# Nanobody variants against a surface-adhesin protein E-like domain

Target, a surface-adhesin protein E-like domain-containing protein from Betaproteobacteria: MKTWASLFVILVLLGVMSWYWQSWDRNPEQKGKFQVYQSSDKLELSLDLDAIANVNEGFVRFVNQERFAATKQEPGLGISYQVRRLEGRADCKTRQYAFVNTSYWSAEGKHIYTQMFQLQRFNWTFVPVEPDSIADTMLQIVCRMAPEAPRQNIE

Starting nanobody, numbered sequentially along the chain: EVQLLESGGGEVQPGGSLRLSCAASGFTFSSSDMSWYRQAPGKQREWVSTIFSSGNTFYAESVKGRFTISRDNAKNTLYLQMSSLRAEDTAVYYCAKLVTYGGMIAAGDEPYWGQGTLVTVKP

Computed backbone of the complex, before any changes:
Amino acid sequence: MKTWASLFVILVLLGVMSWYWQSWDRNPEQKGKFQVYQSSDKLELSLDLDAIANVNEGFVRFVNQERFAATKQEPGLGISYQVRRLEGRADCKTRQYAFVNTSYWSAEGKHIYTQMFQLQRFNWTFVPVEPDSIADTMLQIVCRMAPEAPRQNIE
Amino acid sequence: EVQLLESGGGEVQPGGSLRLSCAASGFTFSSSDMSWYRQAPGKQREWVSTIFSSGNTFYAESVKGRFTISRDNAKNTLYLQMSSLRAEDTAVYYCAKLVTYGGMIAAGDEPYWGQGTLVTVKP
């Protein structure tokens, strides 16, 4: 009876320690935050490192964030915002990208509006990047991280 | 207002040549990045070539060595010299002004498109 009770208490403590160990390993380097790759007095550009994923046909999904210093208006939607998030597709072989959806956010990270539908593949406009441009920096990060990113089922 | 007007399309035999032009107005042409795209019936719009304001040029693999993009900033005109034309080059060709911030397209800033000029390579 004592031996079995002591073994149970030890196993519970090992489970608790394992859970703390997993939590401890995550805290200082949490995924899901935006990494800034360019800033100016009017605009900050960042990538959501947790959104980078390999998707169908060899594209890499990414999310680019534009943070404006001033509140912006979108008259066609009747909204005010300070942050735009742009879902993109990268072709890392040809060094091209397209933005396929847009969402709008407050400075505090509150969701305001998302385009109802992602653009159909037929309507994607791929553009090349110039070496040493800001877009080249964005694509280098996206394409460097893509080999380790999990595959997502995004059509 | 940005205006782009393509010209120079037409019918040509395989192996032939055409020169496309795009007259631009309503913006500072010399500081703009310019592209050619094409769209064959029932197909996705395809990037053909880009010339950056720096003068650097880039080509799709399917046209490299056969097509030459150039610009004349004094005349506000973009050109595409096409040679060794093939049946698969048959498409409507579009001039495009790219909208970028530091070499990036901001969301919701689609390129400005011309009306297009038809190039037909006879089988």
């Amino acid at each position: 009876m004592k031996t079995w009770a002591s073994l149970f208490v030890i196993l519970v403590l090992l489970g608790v320690m394992s859970w703390y160990w997993q939590s401890w390993d995550r805290n200082p380097e949490q995924k899901g935050k935006f990494q800034v790759y360019q800033s100016s007095d009017k605009l900050e550009l960042s990538l959501d490192l947790d959104a980078i994923a390999n998707v169908n046909e060899g594209f890499v999904r990414f999310v680019n964030q534009e943070r404006f210093a001033a509140t912006k208006q979108e008259p066609g939607l009747g909204i005010s915002y300070q942050v735009r998030r742009l879902e993109g597709r990268a072709d890392c072989k040809t060094r091209q990208y397209a933005f396929v959806n847009t969402s709008y956010w407050s400075a505090e990270g509150k969701h305001i509006y998302t385009q109802m539908f992602q653009l159909q593949r037929f309507n994607w406009t791929f553009v090349p990047v110039e070496p040493d441009s800001i877009a080249d920096t964005m694509l280098q990060i996206v394409c460097r991280m893509a080999p380790e990113a999990p595959r997502q089922n995004i059509e | 207002e940005v205006q782009l007007l393509e010209s120079g399309g037409g019918e040509v035999q395989p192996g032939g040549s055409l020169r496309l032009s795009c007259a631009a107005s309503g913006f500072t042409f010399s500081s703009s990045d310019m592209s050619w795209y094409r769209q064959a019936p029932g197909k996705q719009r395809e990037w053909v070539s880009t010339i950056f304001s720096s003068g650097n040029t880039f080509y799709a693999e399917s046209v490299k060595g056969r097509f030459t993009i150039s610009r004349d900033n004094a005349k506000n005109t973009l050109y595409l010299q096409m040679s060794s034309l093939r049946a698969e080059d048959t498409a409507v060709y579009y001039c495009a002004k790219l909208v970028t911030y530091g070499g990036m397209i901001a969301a919701g800033d689609e390129p400005y498109w011309g009306q297009g000029t038809l190039v037909t390579v006879k089988p």

The site centers on a target loop running through Thr125, Pro128 and Glu130. The binder's framework and CDR2 lie along it, while CDR3 reaches target Arg84 and Leu86 on a strand and Ile134 on a helix. All structures and outcomes here are computed from models of the complex, not measured. The starting design is the first baseline.

## 1. F52G+L98N

Binder Phe52, in CDR2, rests against target Glu130, and Leu98, in CDR3, grazes target Val127. Predicted affinity falls sharply with F52G+L98N. No reliable binding arrangement emerges. Both substitutions remove nonpolar surface, but their effects cannot be separated.

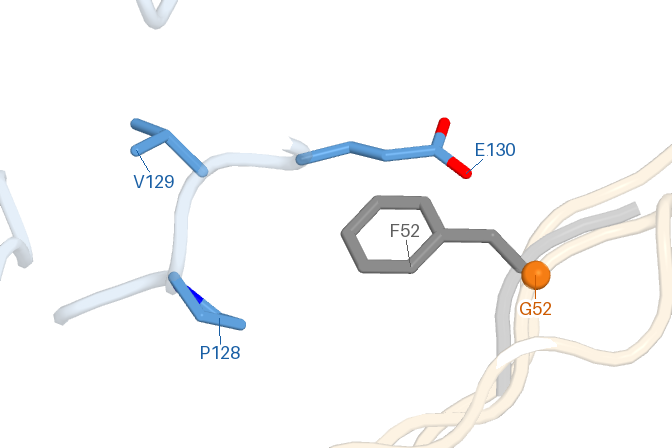
F52G laid onto the baseline pose near target Pro128 and Glu130, with the old side chain gray, the new orange and target residues blue. Each close-up shows one of several predicted models, with close polar atoms joined by dashes; the description keeps to bonds found in a majority of the models.

## 2. N56H

Binder Asn56 hydrogen-bonds to target Glu130. N56H is predicted to be neutral and is not kept. Histidine preserves the bond and adds packing against Glu130, suggesting that either hydrogen-bond donor serves here.

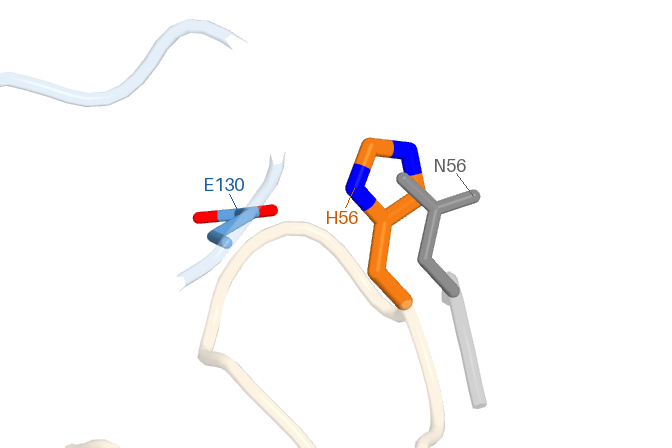
N56H beside target Glu130.

## 3. M104L+I105Q

In CDR3, Met104 contacts target Ile134, while Ile105 only brushes target Tyr97 and Phe99. The modelled interaction gets stronger with M104L+I105Q, which becomes the baseline.

Leu104 nestles among target Tyr37, Ile134, Ala135 and Met138, and Gln105 lies against Tyr97 with a backbone hydrogen bond. Binder Tyr101 gains contact with target Leu45 and Ile134, and binder Gly102 forms a main-chain hydrogen bond with Ala135. The pair probably seats CDR3 better on this hydrophobic patch, though neither substitution can be credited alone.

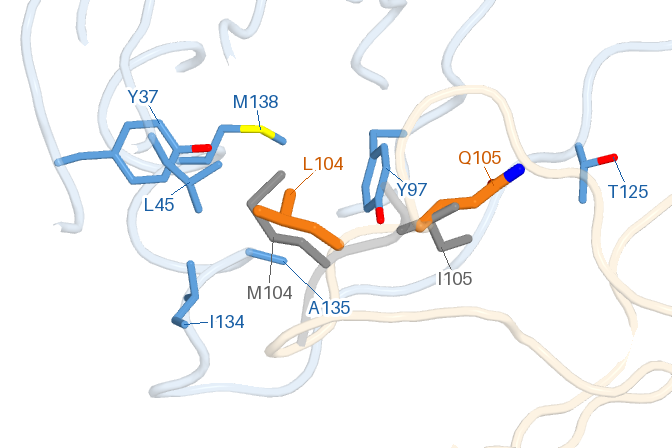
M104L+I105Q among target Tyr37, Tyr97, Ile134, Ala135 and Met138.

## 4. F52W

Binder Phe52 now touches both Pro128 and Glu130 of the target. F52W is predicted to be strongly deleterious. The model cannot place the binder with confidence. The larger indole may not fit against the loop, so aromatic character alone seems insufficient.

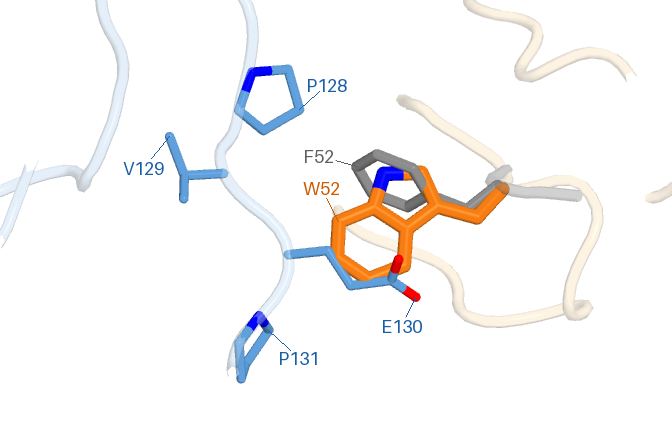
F52W laid onto the baseline pose beside target Pro128 through Pro131.

## 5. Q105I+A107V

Binder Gln105 engages target Tyr97, while Ala107 sits against target Arg84 and Leu86, its backbone hydrogen-bonded to Arg84. Q105I+A107V is predicted to diminish binding.

Ile105 loses Tyr97 and merely skims target Leu43. Val107 instead meets target Phe99 and bonds through its backbone to Glu66, and binder Tyr101 loses target Leu45 and Ile134. Two β-branched residues may force CDR3 into a less suitable shape.

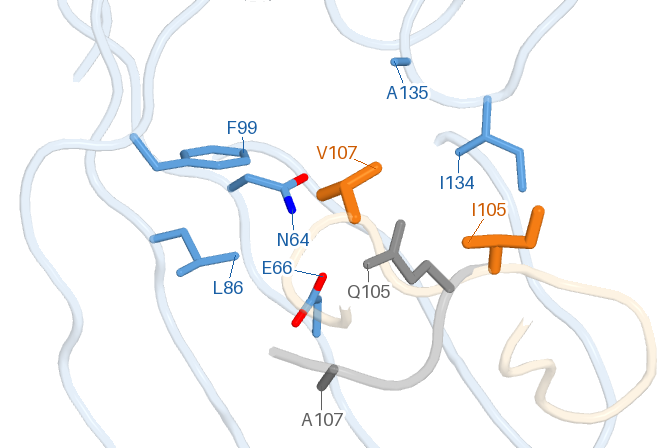
Q105I+A107V near target Glu66, Leu86 and Phe99, with the old binder laid onto the new pose.

## 6. F52L+G102F

Binder Phe52 lies on the target loop, and Gly102 makes main-chain hydrogen bonds with target Ile134 and Ala135. F52L+G102F is predicted to destabilize the complex severely. There is no trustworthy pose to inspect. Losing the ring at 52 or crowding the helix at 102 could each contribute.

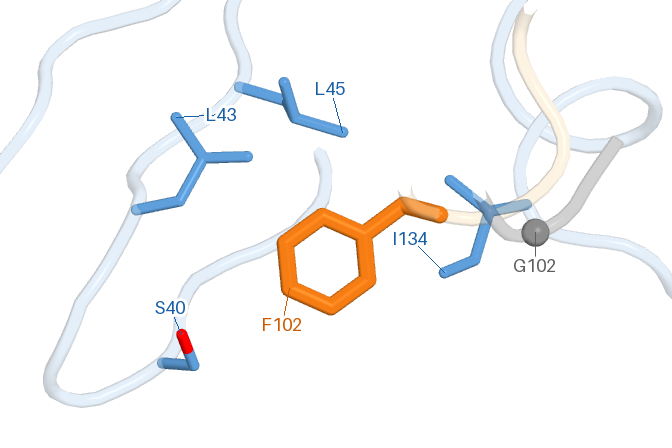
G102F near target Leu43, Leu45 and Ile134.

## 7. L104M+Q105L

Binder Leu104 occupies the patch around target Met138, and Gln105 contacts target Tyr97. With L104M+Q105L, predicted affinity falls.

Met104 still reaches the patch, and Leu105 keeps the backbone bond while adding target Phe99 and Val127. However, binder Tyr101 loses target Leu45 and Ile134, and Gly102 loses its bond to Ile134. The added nonpolar contact apparently does not repay this loosening of neighboring residues.

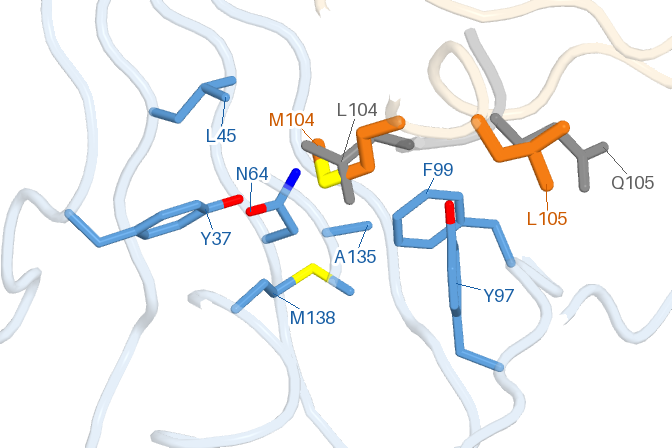
L104M+Q105L among target Leu45, Tyr97, Phe99 and Met138.

## 8. A107V

This candidate changes only binder Ala107, which sits against target Arg84 and Leu86. The modelled interaction gets weaker. Valine trades those contacts and the Arg84 hydrogen bond for target Phe99, while binder Leu104 loses target Tyr37. The space that holds a methyl group is probably too tight for a branched side chain.

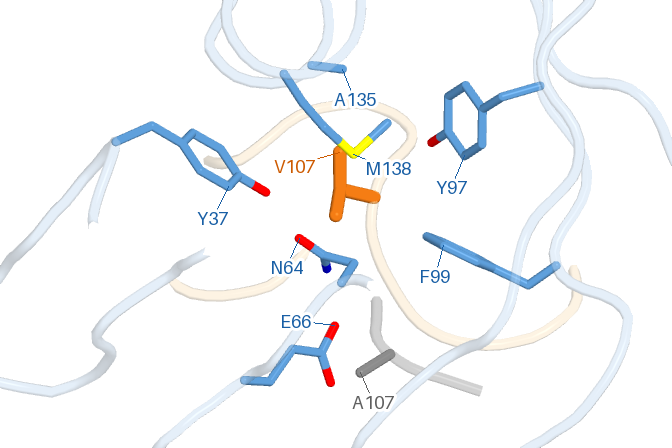
A107V near target Glu66, Tyr97 and Phe99, with the old binder laid onto the new pose.

## 9. T28N+F52L

Binder Thr28, in CDR1, has no consistent target contact, whereas Phe52 touches target Pro128 and Glu130. Predicted affinity drops steeply for T28N+F52L. No dependable pose results. F52L is the likelier cause because it lies at the interface, but it is not tested alone.

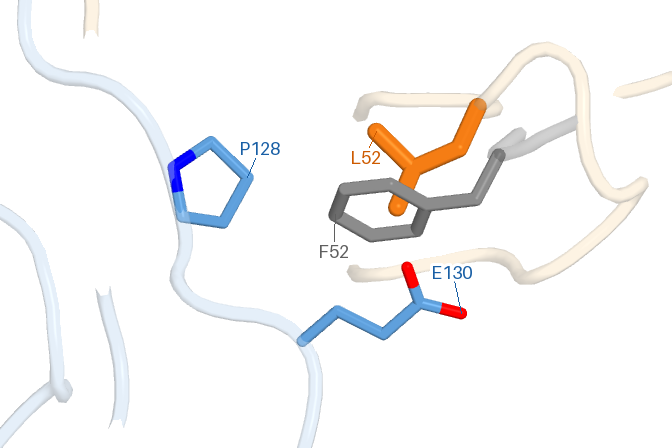
F52L beside target Pro128 and Glu130.

## 10. L98E+Q105I

Binder Leu98 just reaches target Val127, and Gln105 rests on target Tyr97. L98E+Q105I is predicted to be deleterious. The binder's placement is uncertain, so contacts offer no explanation. A charge beside nonpolar Val127 may be costly, and Ile105 may also contribute.

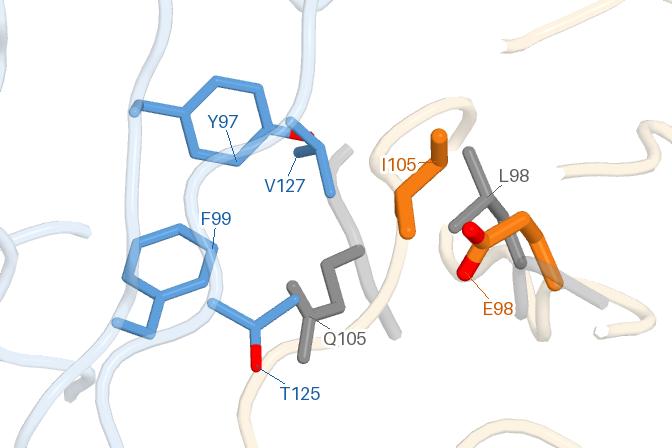
L98E+Q105I near target Tyr97, Phe99 and Val127.

## 11. F52Y+A107V

F52Y adds a hydroxyl to the binder ring facing target Pro128 and Glu130, and A107V enlarges the residue against target Arg84 and Leu86. Together they are predicted to diminish binding greatly. The pose is unresolved, but the loss exceeds that of A107V alone, suggesting that the hydroxyl is poorly tolerated.

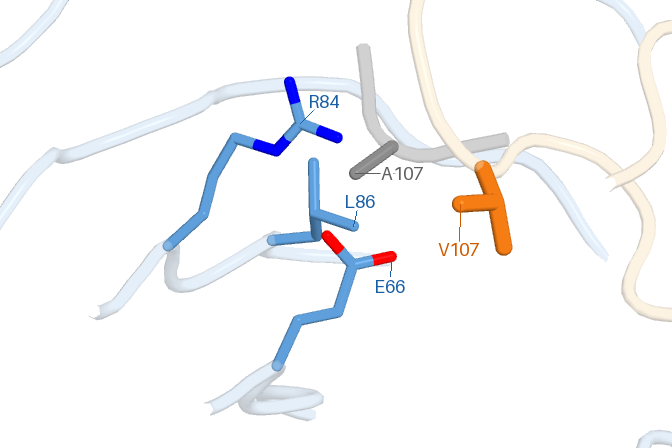
A107V laid onto the baseline pose near target Glu66, Arg84 and Leu86.

## 12. F52D+L104Y

Binder Phe52 contacts the target loop, while Leu104 fits between target Tyr37 and the helix bearing Met138. The modelled interaction becomes far weaker with F52D+L104Y. No convincing pose is found. Aspartate could repel target Glu130, and tyrosine could overfill the hydrophobic patch.

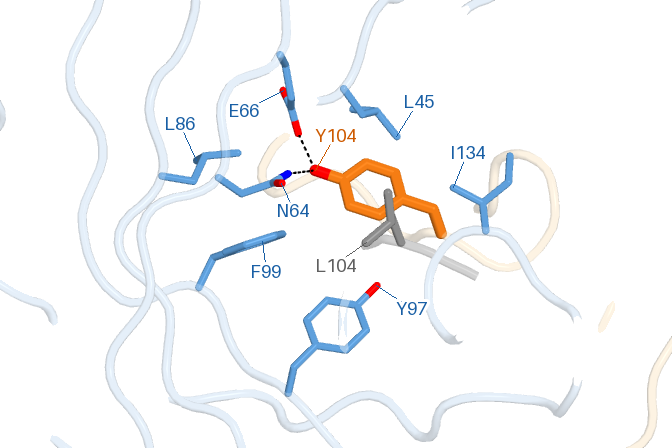
L104Y near target Leu45, Tyr97, Phe99 and Ile134.

## 13. F52N+A107Y

F52N+A107Y replaces the binder's ring against target Pro128 and Glu130 and its methyl against target Arg84 and Leu86. A large fall in predicted affinity follows. The geometry is too uncertain to interpret, though a small polar amide is plausibly a poor substitute for phenylalanine.

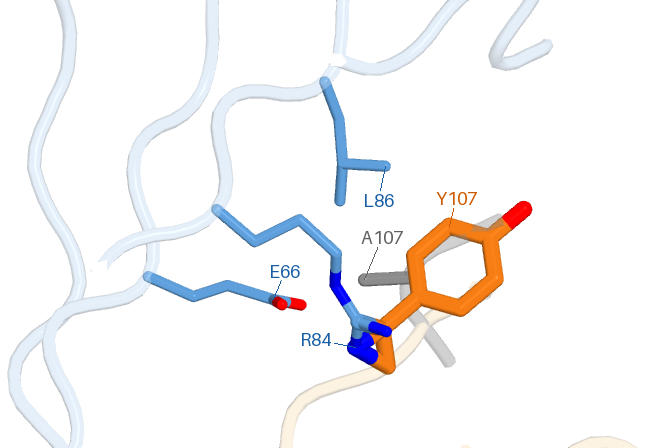
A107Y near target Glu66, Arg84 and Leu86.

## 14. Y101W+A107Y

Binder Tyr101 covers target Leu43, Leu45 and Ile134, and Ala107 adjoins target Arg84 and Leu86. Y101W+A107Y is predicted to destabilize the complex.

Trp101 keeps the same partners. Tyr107 leaves Arg84 and spreads over a wider target surface, including Leu86, Phe99, Thr102 and Leu119, while binder Leu104 loses target Tyr37. Bulk at 107 may displace CDR3 despite the extra contacts, although a cost from Trp101 cannot be excluded.

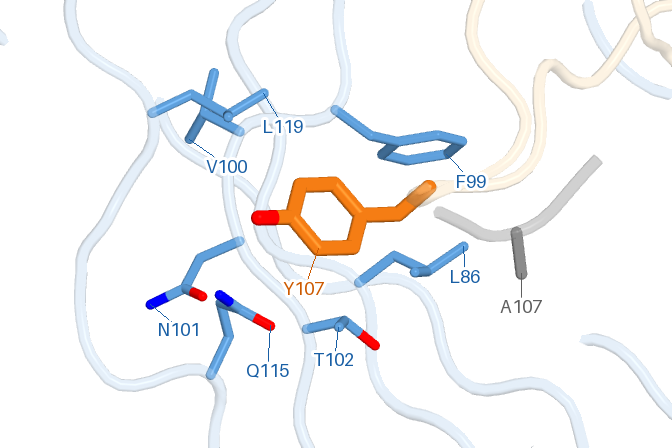
A107Y among target Leu86, Phe99, Thr102 and Leu119.

## 15. L98I

Binder Leu98 makes only glancing contact with target Val127. Predicted affinity rises with L98I, and this candidate becomes the baseline. Ile98 now packs against Val127, probably because branching nearer the backbone positions its nonpolar surface better. The gain comes even though binder Leu104 loses target Tyr37 and binder Ala107 loses its hydrogen bond to Arg84.

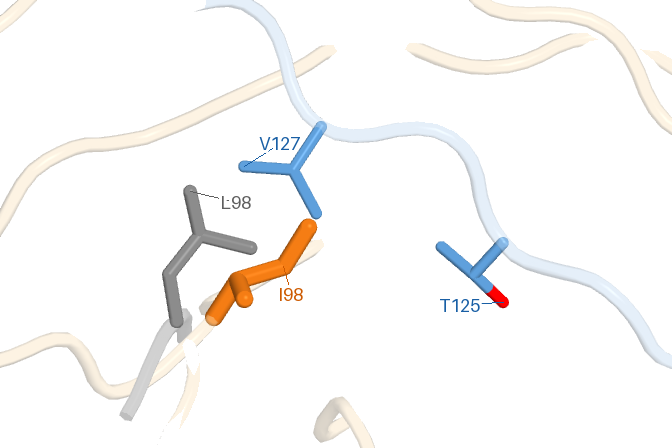
L98I beside target Thr125 and Val127.

## 16. F58G+A106L

Binder Phe58 lies against target Glu130 and Pro131, while binder Ala106 has no stable target partner. F58G+A106L is predicted to boost binding greatly and is carried forward.

Gly58 gives up its target contacts, and Leu106 packs against target Glu66. Binder Ala107 regains its bond to Arg84, and framework Gln44 bonds to the backbone of target Trp124. Leucine may fill unused space, and removing the ring may let the binder settle, but neither effect is isolated.

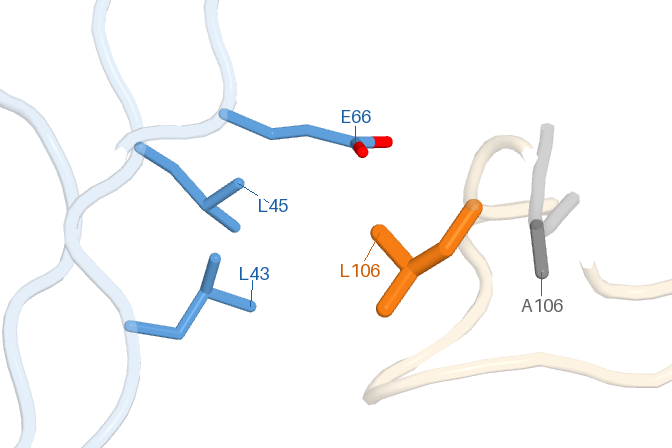
A106L near target Leu43, Leu45 and Glu66.

## 17. F52L+L106G

In this baseline, binder Phe52 contacts target Glu130 and Leu106 contacts target Glu66. F52L+L106G is predicted to be highly deleterious.

Leu52 touches target Pro128 and Glu130, but Gly106 scarcely reaches target Arg84, and the binder shifts. Framework Tyr37 and Gln44 lose their hydrogen bonds to target Phe126 and Trp124, and framework Trp47 leaves Pro128. The pair apparently disturbs the interface well beyond the substituted positions.

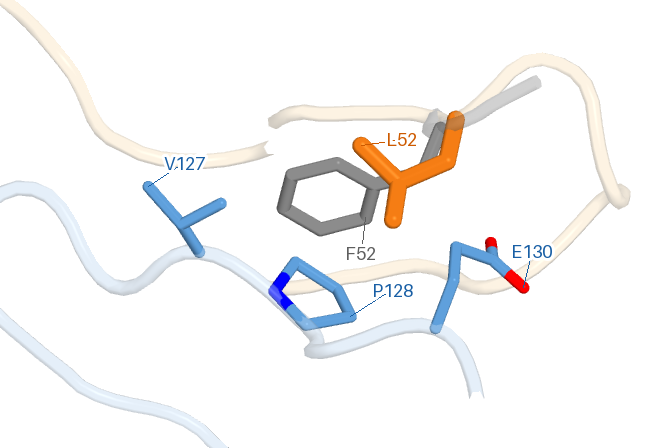
F52L near target Val127, Pro128 and Glu130, with the old binder laid onto the new pose.

## The best design and what the predictions favor

Candidate 16 is the best overall. It carries F58G+L98I+M104L+I105Q+A106L, and its predicted affinity is far above that of the start.

Final sequence: EVQLLESGGGEVQPGGSLRLSCAASGFTFSSSDMSWYRQAPGKQREWVSTIFSSGNTGYAESVKGRFTISRDNAKNTLYLQMSSLRAEDTAVYYCAKIVTYGGLQLAGDEPYWGQGTLVTVKP

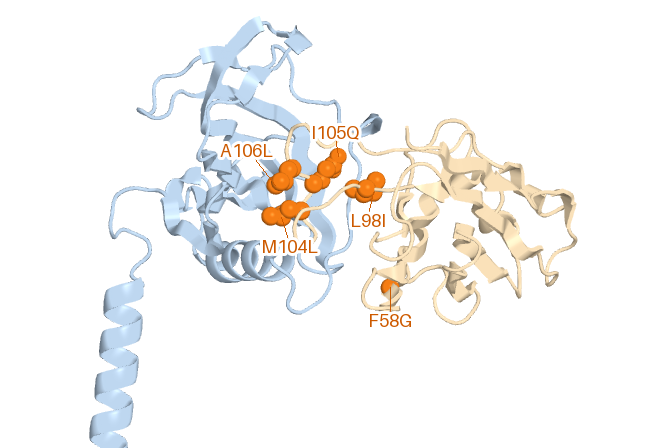
The whole final complex, with the target pale blue, the binder pale orange and side chains that differ from the start as orange spheres.

Along the target loop, the predictions favor binder Phe52 against Glu130, supported by hydrogen-bond donors at 54 and 56, and Ile98 against target Val127. Framework Tyr37, Gln44, Trp47 and Trp113 hold the same stretch. A ring at binder position 58 appears dispensable, at least alongside Leu106.

In CDR3, the models favor an aromatic residue at 101 and leucine at 104 on the target's hydrophobic patch, with Gly102 bonding to the helix backbone. They also favor Gln105 beside target Tyr97, Leu106 against target Glu66, and a small alanine at 107 against target Arg84 and Leu86.

The predictions disfavor bulk at 107 and, on evidence from paired substitutions only, polar or charged residues at 98. Above all, they favor keeping Phe52: every candidate that replaces it fares far worse, although only tryptophan is tested alone.